The target was the ribosomal silencing factor RsfS from Synergistales.

Target sequence: MRTSKSADFSKIVDILSDRHGGKIAVISLAGQSTIADHFVLVTAKSDIHMRTLKDYVTDYLEEQEISYSVEGENSRLWILIDAKDVVVNIFSRKGREFYRLESIWADAPIEYFGGEESEEGADI

Starting nanobody, numbered sequentially along the chain: QVQLQESGGGLVQAGGSLRLSCVASGRTSGLPLMVWFRQAPGKERKFVAAIASGSAFYAESVKGRFTISRDNAKNTVHLQMNSLKPEDTAVYYCHSLSMEEPESYWGKGTQVTVSS

This is the structural model for those sequences.
């Protein structure tokens, strides 16, 4: 019986991409484990889309029996899913532009997935 | 509406240790990510370590020597710095991001000086 497993960040990226998450970025950081930890960033098109992306990610984690916590579940700017070796950050467009989490780790490797197509129809 | 206060800096010989603390006060709910940065003289601020709920992340240059930890009951984040090197000399800043409002917060910084 598996009681604890590491999240596969590439599978999470696939999930987010399949559900039309925009500006997907993965920041590779030195974590506490023997493998690199990853911050996954994604931009959602709406409040509903933020929650949809969150639900698909947490469903995956539950199916894999991976422990996680969620911060900002009702936020309209930023939802954070902490799954040990992977932290998933789901932003609104406004949240992505304000927080600019990429700049926190300017020296860390960042890989981008997909295009910037989610930026259409900017909110005020 | 959140104030961050660092403490624990000082002068230490190379190979020594220091423990930094950052206490958050005010409206501290919704601070899921706490970050330590440092700024050496004449250089840009650089990431040192971050902690989410319980997951910790480090710059490559400090991995294995520094440990970040969090005490949510006291709204405090610590940075245990071991095996210090002169290159670790910098002002260390605590940084936090509010997910409930589009706000970010910086402490005033605490000086760490490592002599050879």
């Amino acid at each position: 019986m598996r009681t604890s497993k590491s999240a596969d960040f590439s599978k999470i990226v696939d999930i987010l991409s399949d559900r039309h998450g925009g500006k997907i970025a993965v920041i590779s950081l030195a974590g506490q484990s023997t493998i690199a930890d990853h911050f996954v960033l994604v931009t959602a098109k709406s409040d509903i889309h933020m929650r949809t992306l969150k639900d698909y990610v947490t469903d995956y984690l539950e199916e894999q029996e991976i422990s996680y916590s969620v911060e900002g579940e009702n936020s309209r700017l930023w939802i954070l899913i902490d799954a040990k070796d992977v932290v998933v950050n789901i932003f609104s467009r406004k949240g992505r532009e304000f927080y600019r989490l990429e700049s926190i780790w300017a020296d860390a490797p960042i890989e981008y997935f997909g295009g910037e197509e989610s930026e259409e129809g900017a909110d005020i | 509406q959140v104030q961050l206060q660092e403490s624990g800096g000082g002068l230490v010989q190379a190979g020594g240790s220091l423990r930094l603390s950052c206490v958050a006060s005010g409206r501290t709910s919704g601070l899921p990510l706490m970050v330590w940065f440092r700024q050496a003289p004449g250089k840009e601020r650089k990431f040192v370590a971050a902690i989410a709920s319980g997951s910790a992340f480090y710059a490559e240059s400090v991995k294995g020597r520094f440990t970040i930890s969090r005490d949510n009951a006291k709204n405090t984040v610590h940075l245990q710095m071991n095996s210090l090197k002169p290159e670790d000399t910098a002002v260390y800043y605590c940084h936090s991001l509010s997910m409930e409002e589009p706000e970010s917060y910086w402490g005033k910084g605490t000086q760490v000086t490592v002599s050879s």

All structures and binding effects here were model predictions, and experiments might show something different.

The first round introduced Pro32Trp + Ser98Phe, and relative to the parent sequence this variant probably bound far worse. In CDR1, tryptophan kept the proline's contacts with target Glu71 and Trp78 and reached Leu80, while in CDR3, residue 98 kept its backbone hydrogen bond to target Tyr99. Elsewhere, however, binder Tyr58 lost its backbone bond to target Ala30, and binder Phe37 and Phe57 lost some packing. The bulky rings may have disturbed the wider fit, though their effects could not be separated.

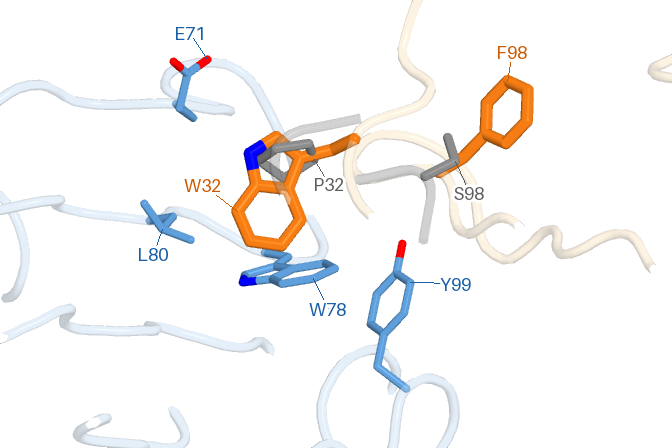
Pro32Trp + Ser98Phe near target Glu71, Trp78, Leu80 and Tyr99, with old side chains in gray, new ones in orange and target residues in blue. Only one of the repeated predictions is pictured each time, with dashes for its possible hydrogen bonds; the discussion ignores those that don't recur across predictions.

It seemed that Phe57Arg left the predicted affinity far lower. This CDR2 phenylalanine had rested against target Leu29, Asp37, Phe39 and Val87, a largely hydrophobic patch. Arginine only grazed Leu29 and Val87, the binder shifted, and its backbone bonds from Ser53 to target Asp82 and from Tyr58 to target Ala30 disappeared. Despite the nearby aspartate, a flexible, charged side chain was apparently a poor substitute for the ring.

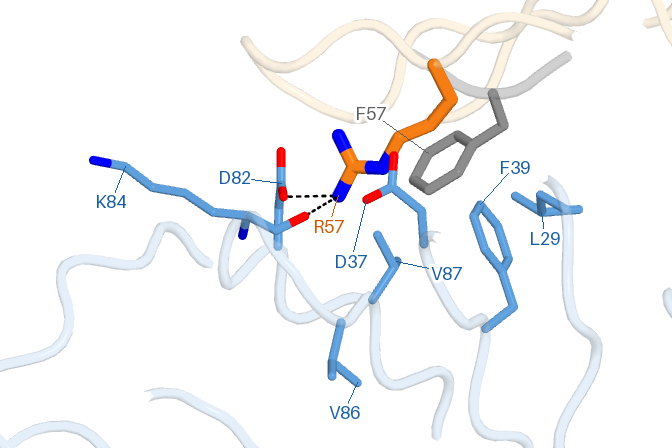
Phe57Arg with target Leu29, Asp37, Phe39 and Val87.

The predicted affinity conferred by Ala52Ser + Ser55Thr, both in CDR2, roughly equaled that of the parent sequence. Where alanine had scarcely reached target Asp82, Ser52 hydrogen-bonded to it and touched Leu80. Thr55 preserved the hydroxyl's bond to Asp82 but traded a bond to the target Lys84 backbone for packing against Lys84 and Val87. Binder Ser53 also lost its bond to target Glu71. Gains and losses may have canceled, and the pair was not kept.

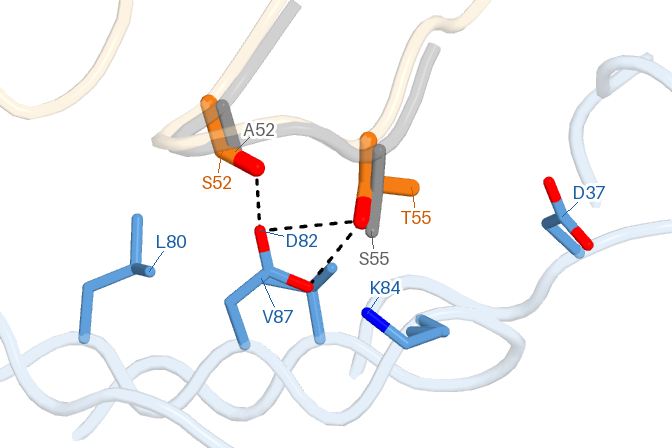
Ala52Ser + Ser55Thr with target Leu80, Asp82, Lys84 and Val87.

As for Pro32Leu, the model had it binding the target more loosely. Leucine retained target Glu71 and gained Leu80 but gave up Trp78. The backbone bonds from binder Ser53 to target Asp82 and from binder Tyr58 to target Ala30 were again lost, suggesting that the cost lay partly in how neighboring CDR2 was seated.

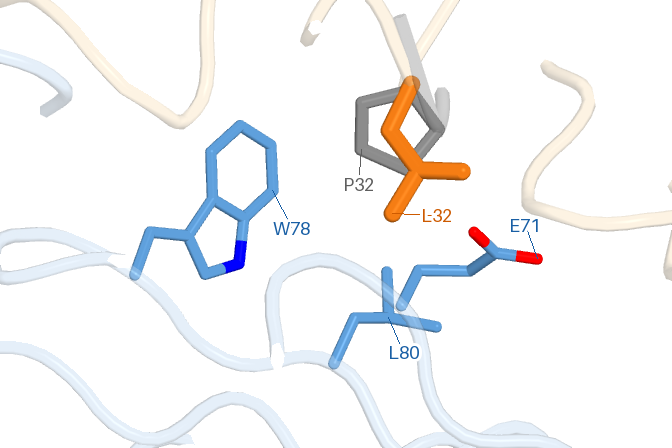
Pro32Leu with target Glu71, Trp78 and Leu80.

With Pro102Val in CDR3, binding would probably have been about the same. Valine, similarly small and nonpolar, covered target Leu77 and Phe98 as proline had. Binder Met99 and Glu101 lost backbone bonds to the target, while binder Val35 gained contact with target Ile104. The proline ring appeared dispensable, but with nothing gained overall it stayed.

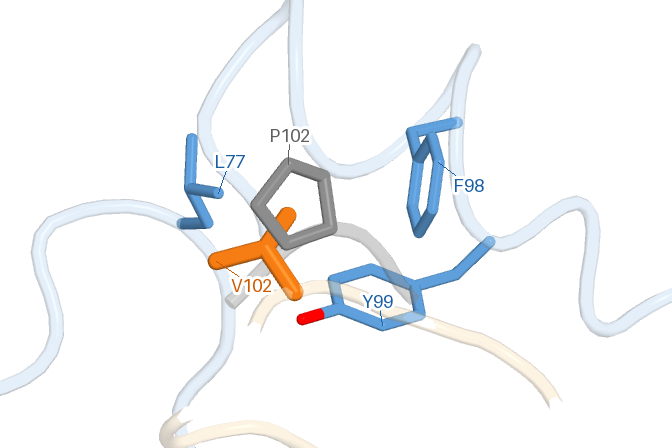
Pro102Val with target Leu77, Phe98 and Tyr99.

Relative to the parent sequence, Glu103Arg probably bound about equally well. Both side chains merely brushed target Phe98 and Tyr99. This CDR3 position evidently lay too far out on the rim for a charge reversal to matter, and the mutation was set aside.

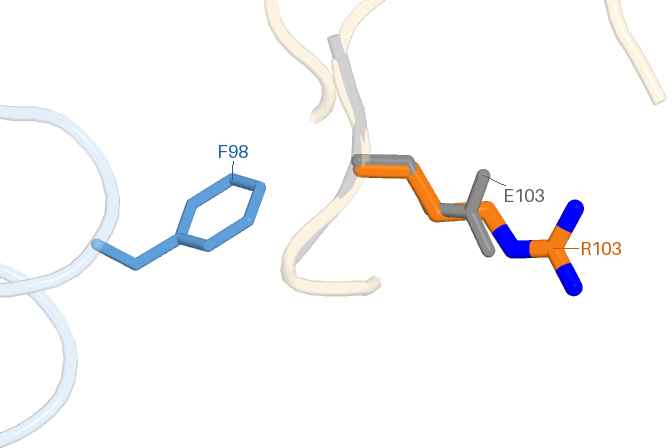
Glu103Arg beside target Phe98.

Leu33Val + Phe57Ile appeared to leave the modelled affinity lower. In CDR1, the shorter valine held target Trp78 but no longer reached Phe39. Ile57 kept target Leu29 and found Trp105, while losing Asp37, Phe39 and Val87. The binder moved, and its Ser53 lost bonds to target Glu71 and, through the backbone, Asp82. Both replacements were hydrophobic, so reach and shape seemed to matter too, although neither mutation could be blamed individually.

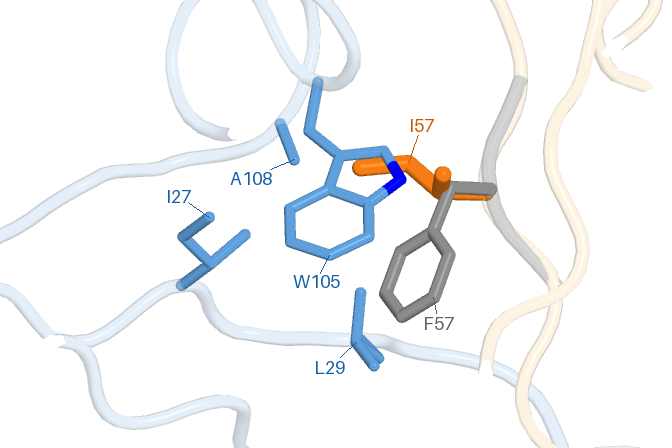
Phe57Ile with target Ile27, Leu29, Trp105 and Ala108, the old binder laid onto the new pose.

The computed affinity of Pro32Tyr + Ser98Asp approximately matched that of the parent sequence. Tyrosine touched target Glu71 but not Trp78, and Asp98 maintained the backbone bond to target Tyr99. Binder Tyr58 gained a hydrogen bond to target Gln32 and, unlike in the earlier position 32 variants, kept its bond to Ala30. Size alone therefore seemed not to explain those earlier losses, unless Asp98 was compensating here. The parent sequence was retained.

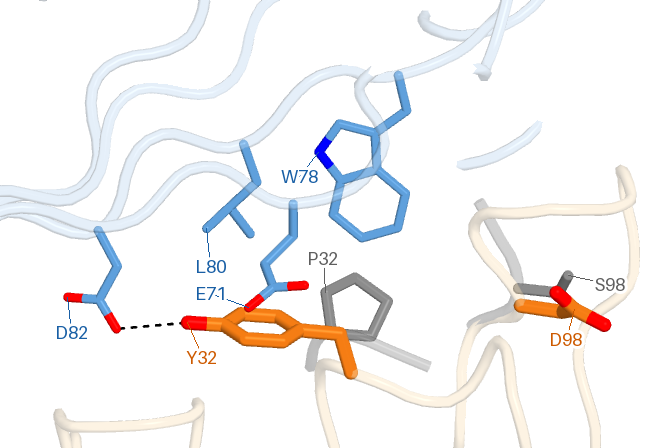
Pro32Tyr + Ser98Asp with target Glu71, Trp78, Leu80 and Asp82.

Turning to Glu100Tyr, the binder was predicted to hold the target more tightly. The CDR3 glutamate had made only glancing contact with target Leu77, whereas tyrosine lay against Gly72 and Ser75 in a target loop. A flat ring can settle close to the exposed backbone at a glycine, and removing a negative charge near target Glu71 and Glu73 may also have helped. Although binder Ala56 lost contact with target Gln32, this variant became the parent sequence.

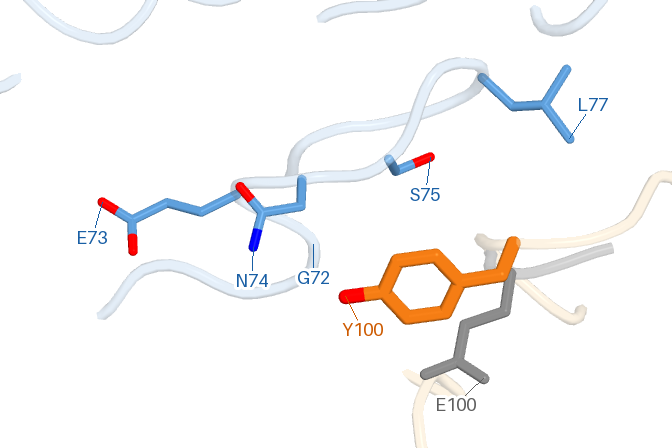
Glu100Tyr with target Gly72, Glu73, Asn74, Ser75 and Leu77.

With Ser53Thr + Gly54Ser added, binding would probably have been improved. Both CDR2 positions kept their backbone bonds to target Asp82, and Thr53 still bonded to target Glu71, though no longer to Ser69. The contacts thus offered no explanation. Threonine and serine allow fewer backbone conformations than the residues they replaced, so the loop may have been steadied. Both mutations were carried forward alongside Tyr100.

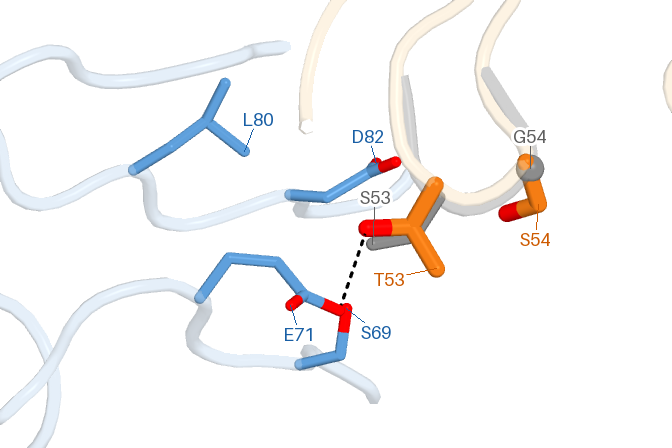
Ser53Thr + Gly54Ser with target Ser69, Glu71, Leu80 and Asp82.

Compared with this new parent sequence, Met99Gln probably bound much the same. The CDR3 methionine had nestled among target Glu71, Gly72 and Trp78. Glutamine, of similar length, kept much of that packing and the backbone bond to target Ser75, and added hydrogen bonds to the target backbone at Glu71, Gly72 and Trp78. These may only have repaid the cost of stripping water from the amide. Binder Tyr100 also lost contact with target Gly72, and methionine was retained.

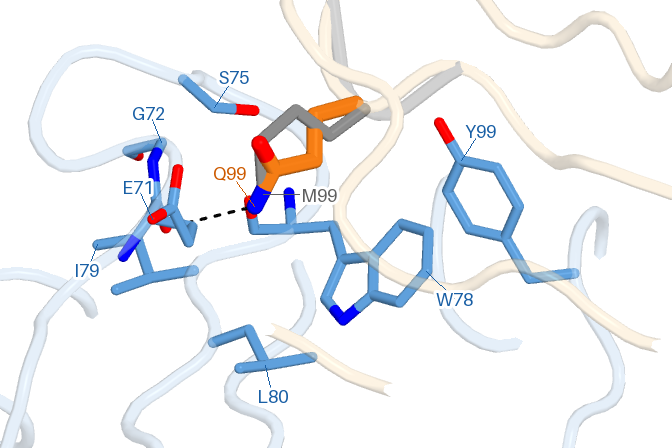
Met99Gln with target Glu71, Gly72, Ser75 and Trp78.

It seemed that Ser98Gly left the expected affinity about where it was. The bond to target Tyr99 came from the binder's backbone and survived removal of the side chain. Neighboring Met99 on the binder gained contacts with target Ile79 and Leu80 without evident benefit, so glycine was not adopted.

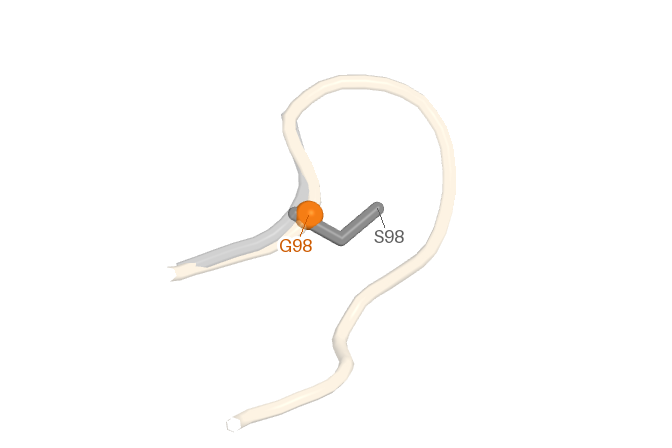
Ser98Gly, with no target residue close enough to be drawn.

The predicted affinity conferred by Ser55Ile trailed that of the parent sequence. Serine had hydrogen-bonded to target Asp82 and the Lys84 backbone, whereas isoleucine offered only packing against Lys84 and Val87. Binder Leu33, Ala50 and Ala52 lost contacts as well. Threonine had earlier packed against the same residues while keeping a bond to Asp82, and was tolerated alongside Ala52Ser, so the missing hydroxyl was the likely problem.

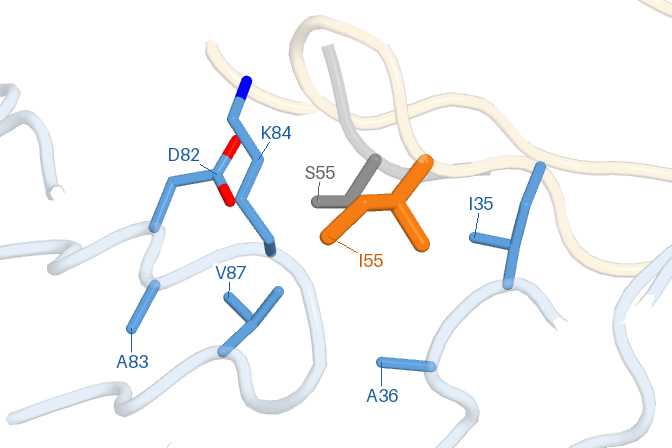
Ser55Ile with target Asp82, Lys84 and Val87.

In the case of Ala50Pro + Met99Arg, the predicted grip on the target was far looser. In the parent sequence, Ala50 of CDR2 touched target Trp105, and Met99 fitted against target Glu71, Gly72 and Trp78. The variant could not be placed reliably on the target, so its contacts were unknown. Proline may have distorted the strand entering CDR2, or arginine may have been too long and charged for a site that accepted glutamine.

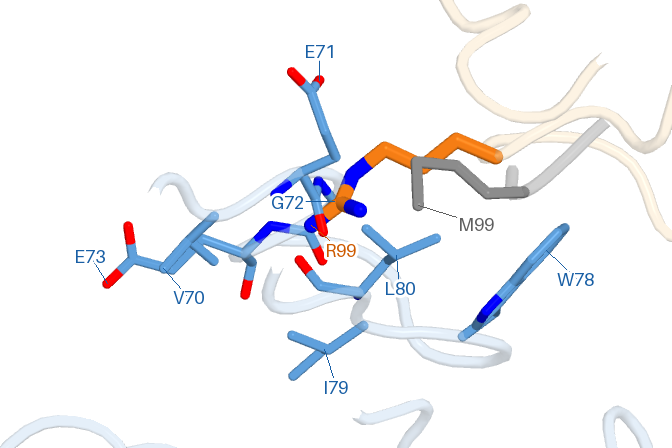
Met99Arg with target Glu71, Gly72, Trp78 and Leu80, the variant laid onto the earlier design's pose.

With Ser98Asn, binding would probably have been strengthened. Like every residue tried at this position, asparagine bonded to target Tyr99 through its backbone, and no contact changed to account for the gain. An influence on the shape of CDR3 was possible but not demonstrated. Asn98 joined the parent sequence.

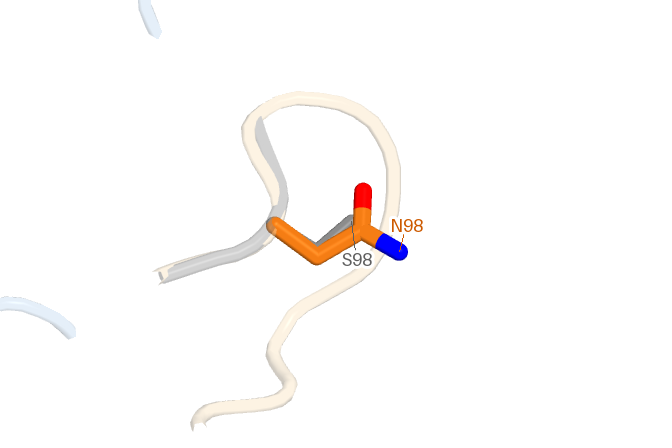
Ser98Asn, with no target residue near enough to be shown.

Relative to the parent sequence, the reversion Thr53Ser probably bound about as well. Serine kept the interactions with target Asp82 and formed hydrogen bonds to Ser69 and Glu71, which threonine was not making in this parent. Since undoing Ser53Thr cost nothing evident, the earlier gain more likely came from Gly54Ser, although Asn98 had been added in the meantime. Thr53 stayed.

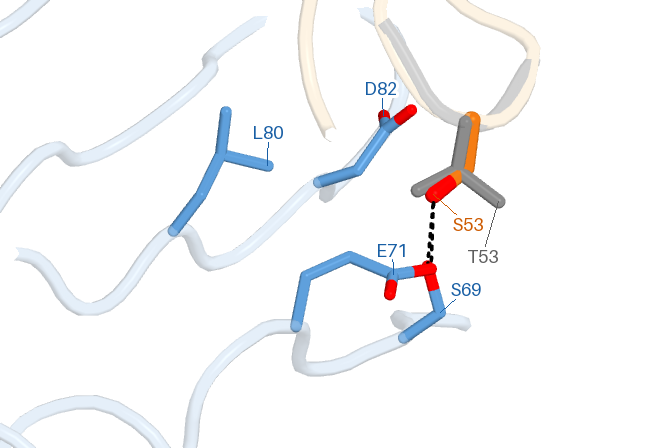
Thr53Ser with target Ser69, Glu71, Leu80 and Asp82.

Leu33Gln appeared to leave the predicted affinity far lower. Leucine had sat among target Phe39, Trp78, Leu101 and Trp105, and glutamine retained only Phe39. Unlike the site around binder residue 99, this hydrophobic cluster gave the amide no hydrogen bonds in return. Together with the variant containing Val33, the result suggested that the position needed both nonpolar character and leucine's reach.

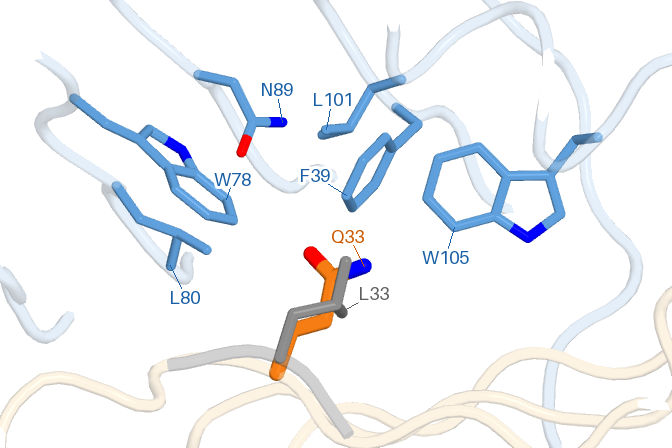
Leu33Gln with target Phe39, Trp78, Leu101 and Trp105.

The best design overall carried Ser53Thr + Gly54Ser + Ser98Asn + Glu100Tyr. It was predicted to bind far better than the starting nanobody, with a confidently modelled interface.

Final sequence: QVQLQESGGGLVQAGGSLRLSCVASGRTSGLPLMVWFRQAPGKERKFVAAIATSSAFYAESVKGRFTISRDNAKNTVHLQMNSLKPEDTAVYYCHSLNMYEPESYWGKGTQVTVSS

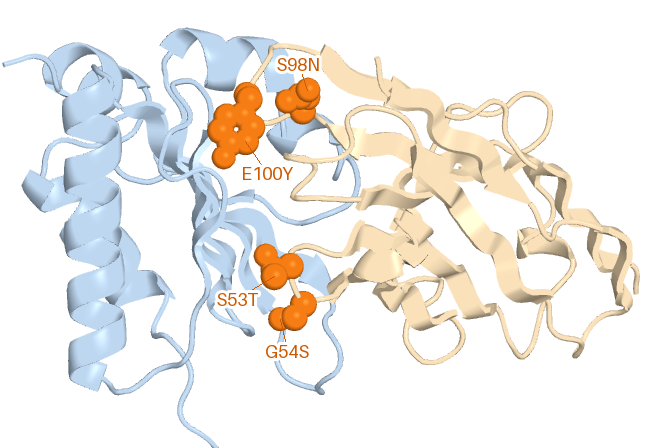
The whole final complex, with the target in pale blue, the binder in pale orange and the side chains that differ from the start as orange spheres.

The predictions favored a binder that covered the target's hydrophobic surface with well-fitted nonpolar side chains. Chief among them were Leu33, against target Phe39, Trp78, Leu101 and Trp105, and Phe57, against target Leu29, Phe39 and Val87. The framework residues Phe37 and Phe47 extended this coverage to target Ile104, though they were never varied. Beside this core, CDR2 was best served by small polar residues that gripped target Asp82: serine or threonine at 53, serine at 54 and a hydroxyl at 55.

In CDR3, the model favored an aromatic ring at 100 against target Gly72 and Ser75, and asparagine at 98 for reasons the contacts did not reveal. It accepted methionine or glutamine at 99, proline or valine at 102, and either charge at 103. Proline remained the safest choice at 32. The predictions argued against polar, charged or shortened side chains at 33 and 57, a purely hydrophobic residue at 55, and the combination of Pro50 with Arg99. They also argued against changes that unseated the backbone bond from binder Tyr58 to target Ala30, even when those changes added contacts nearby.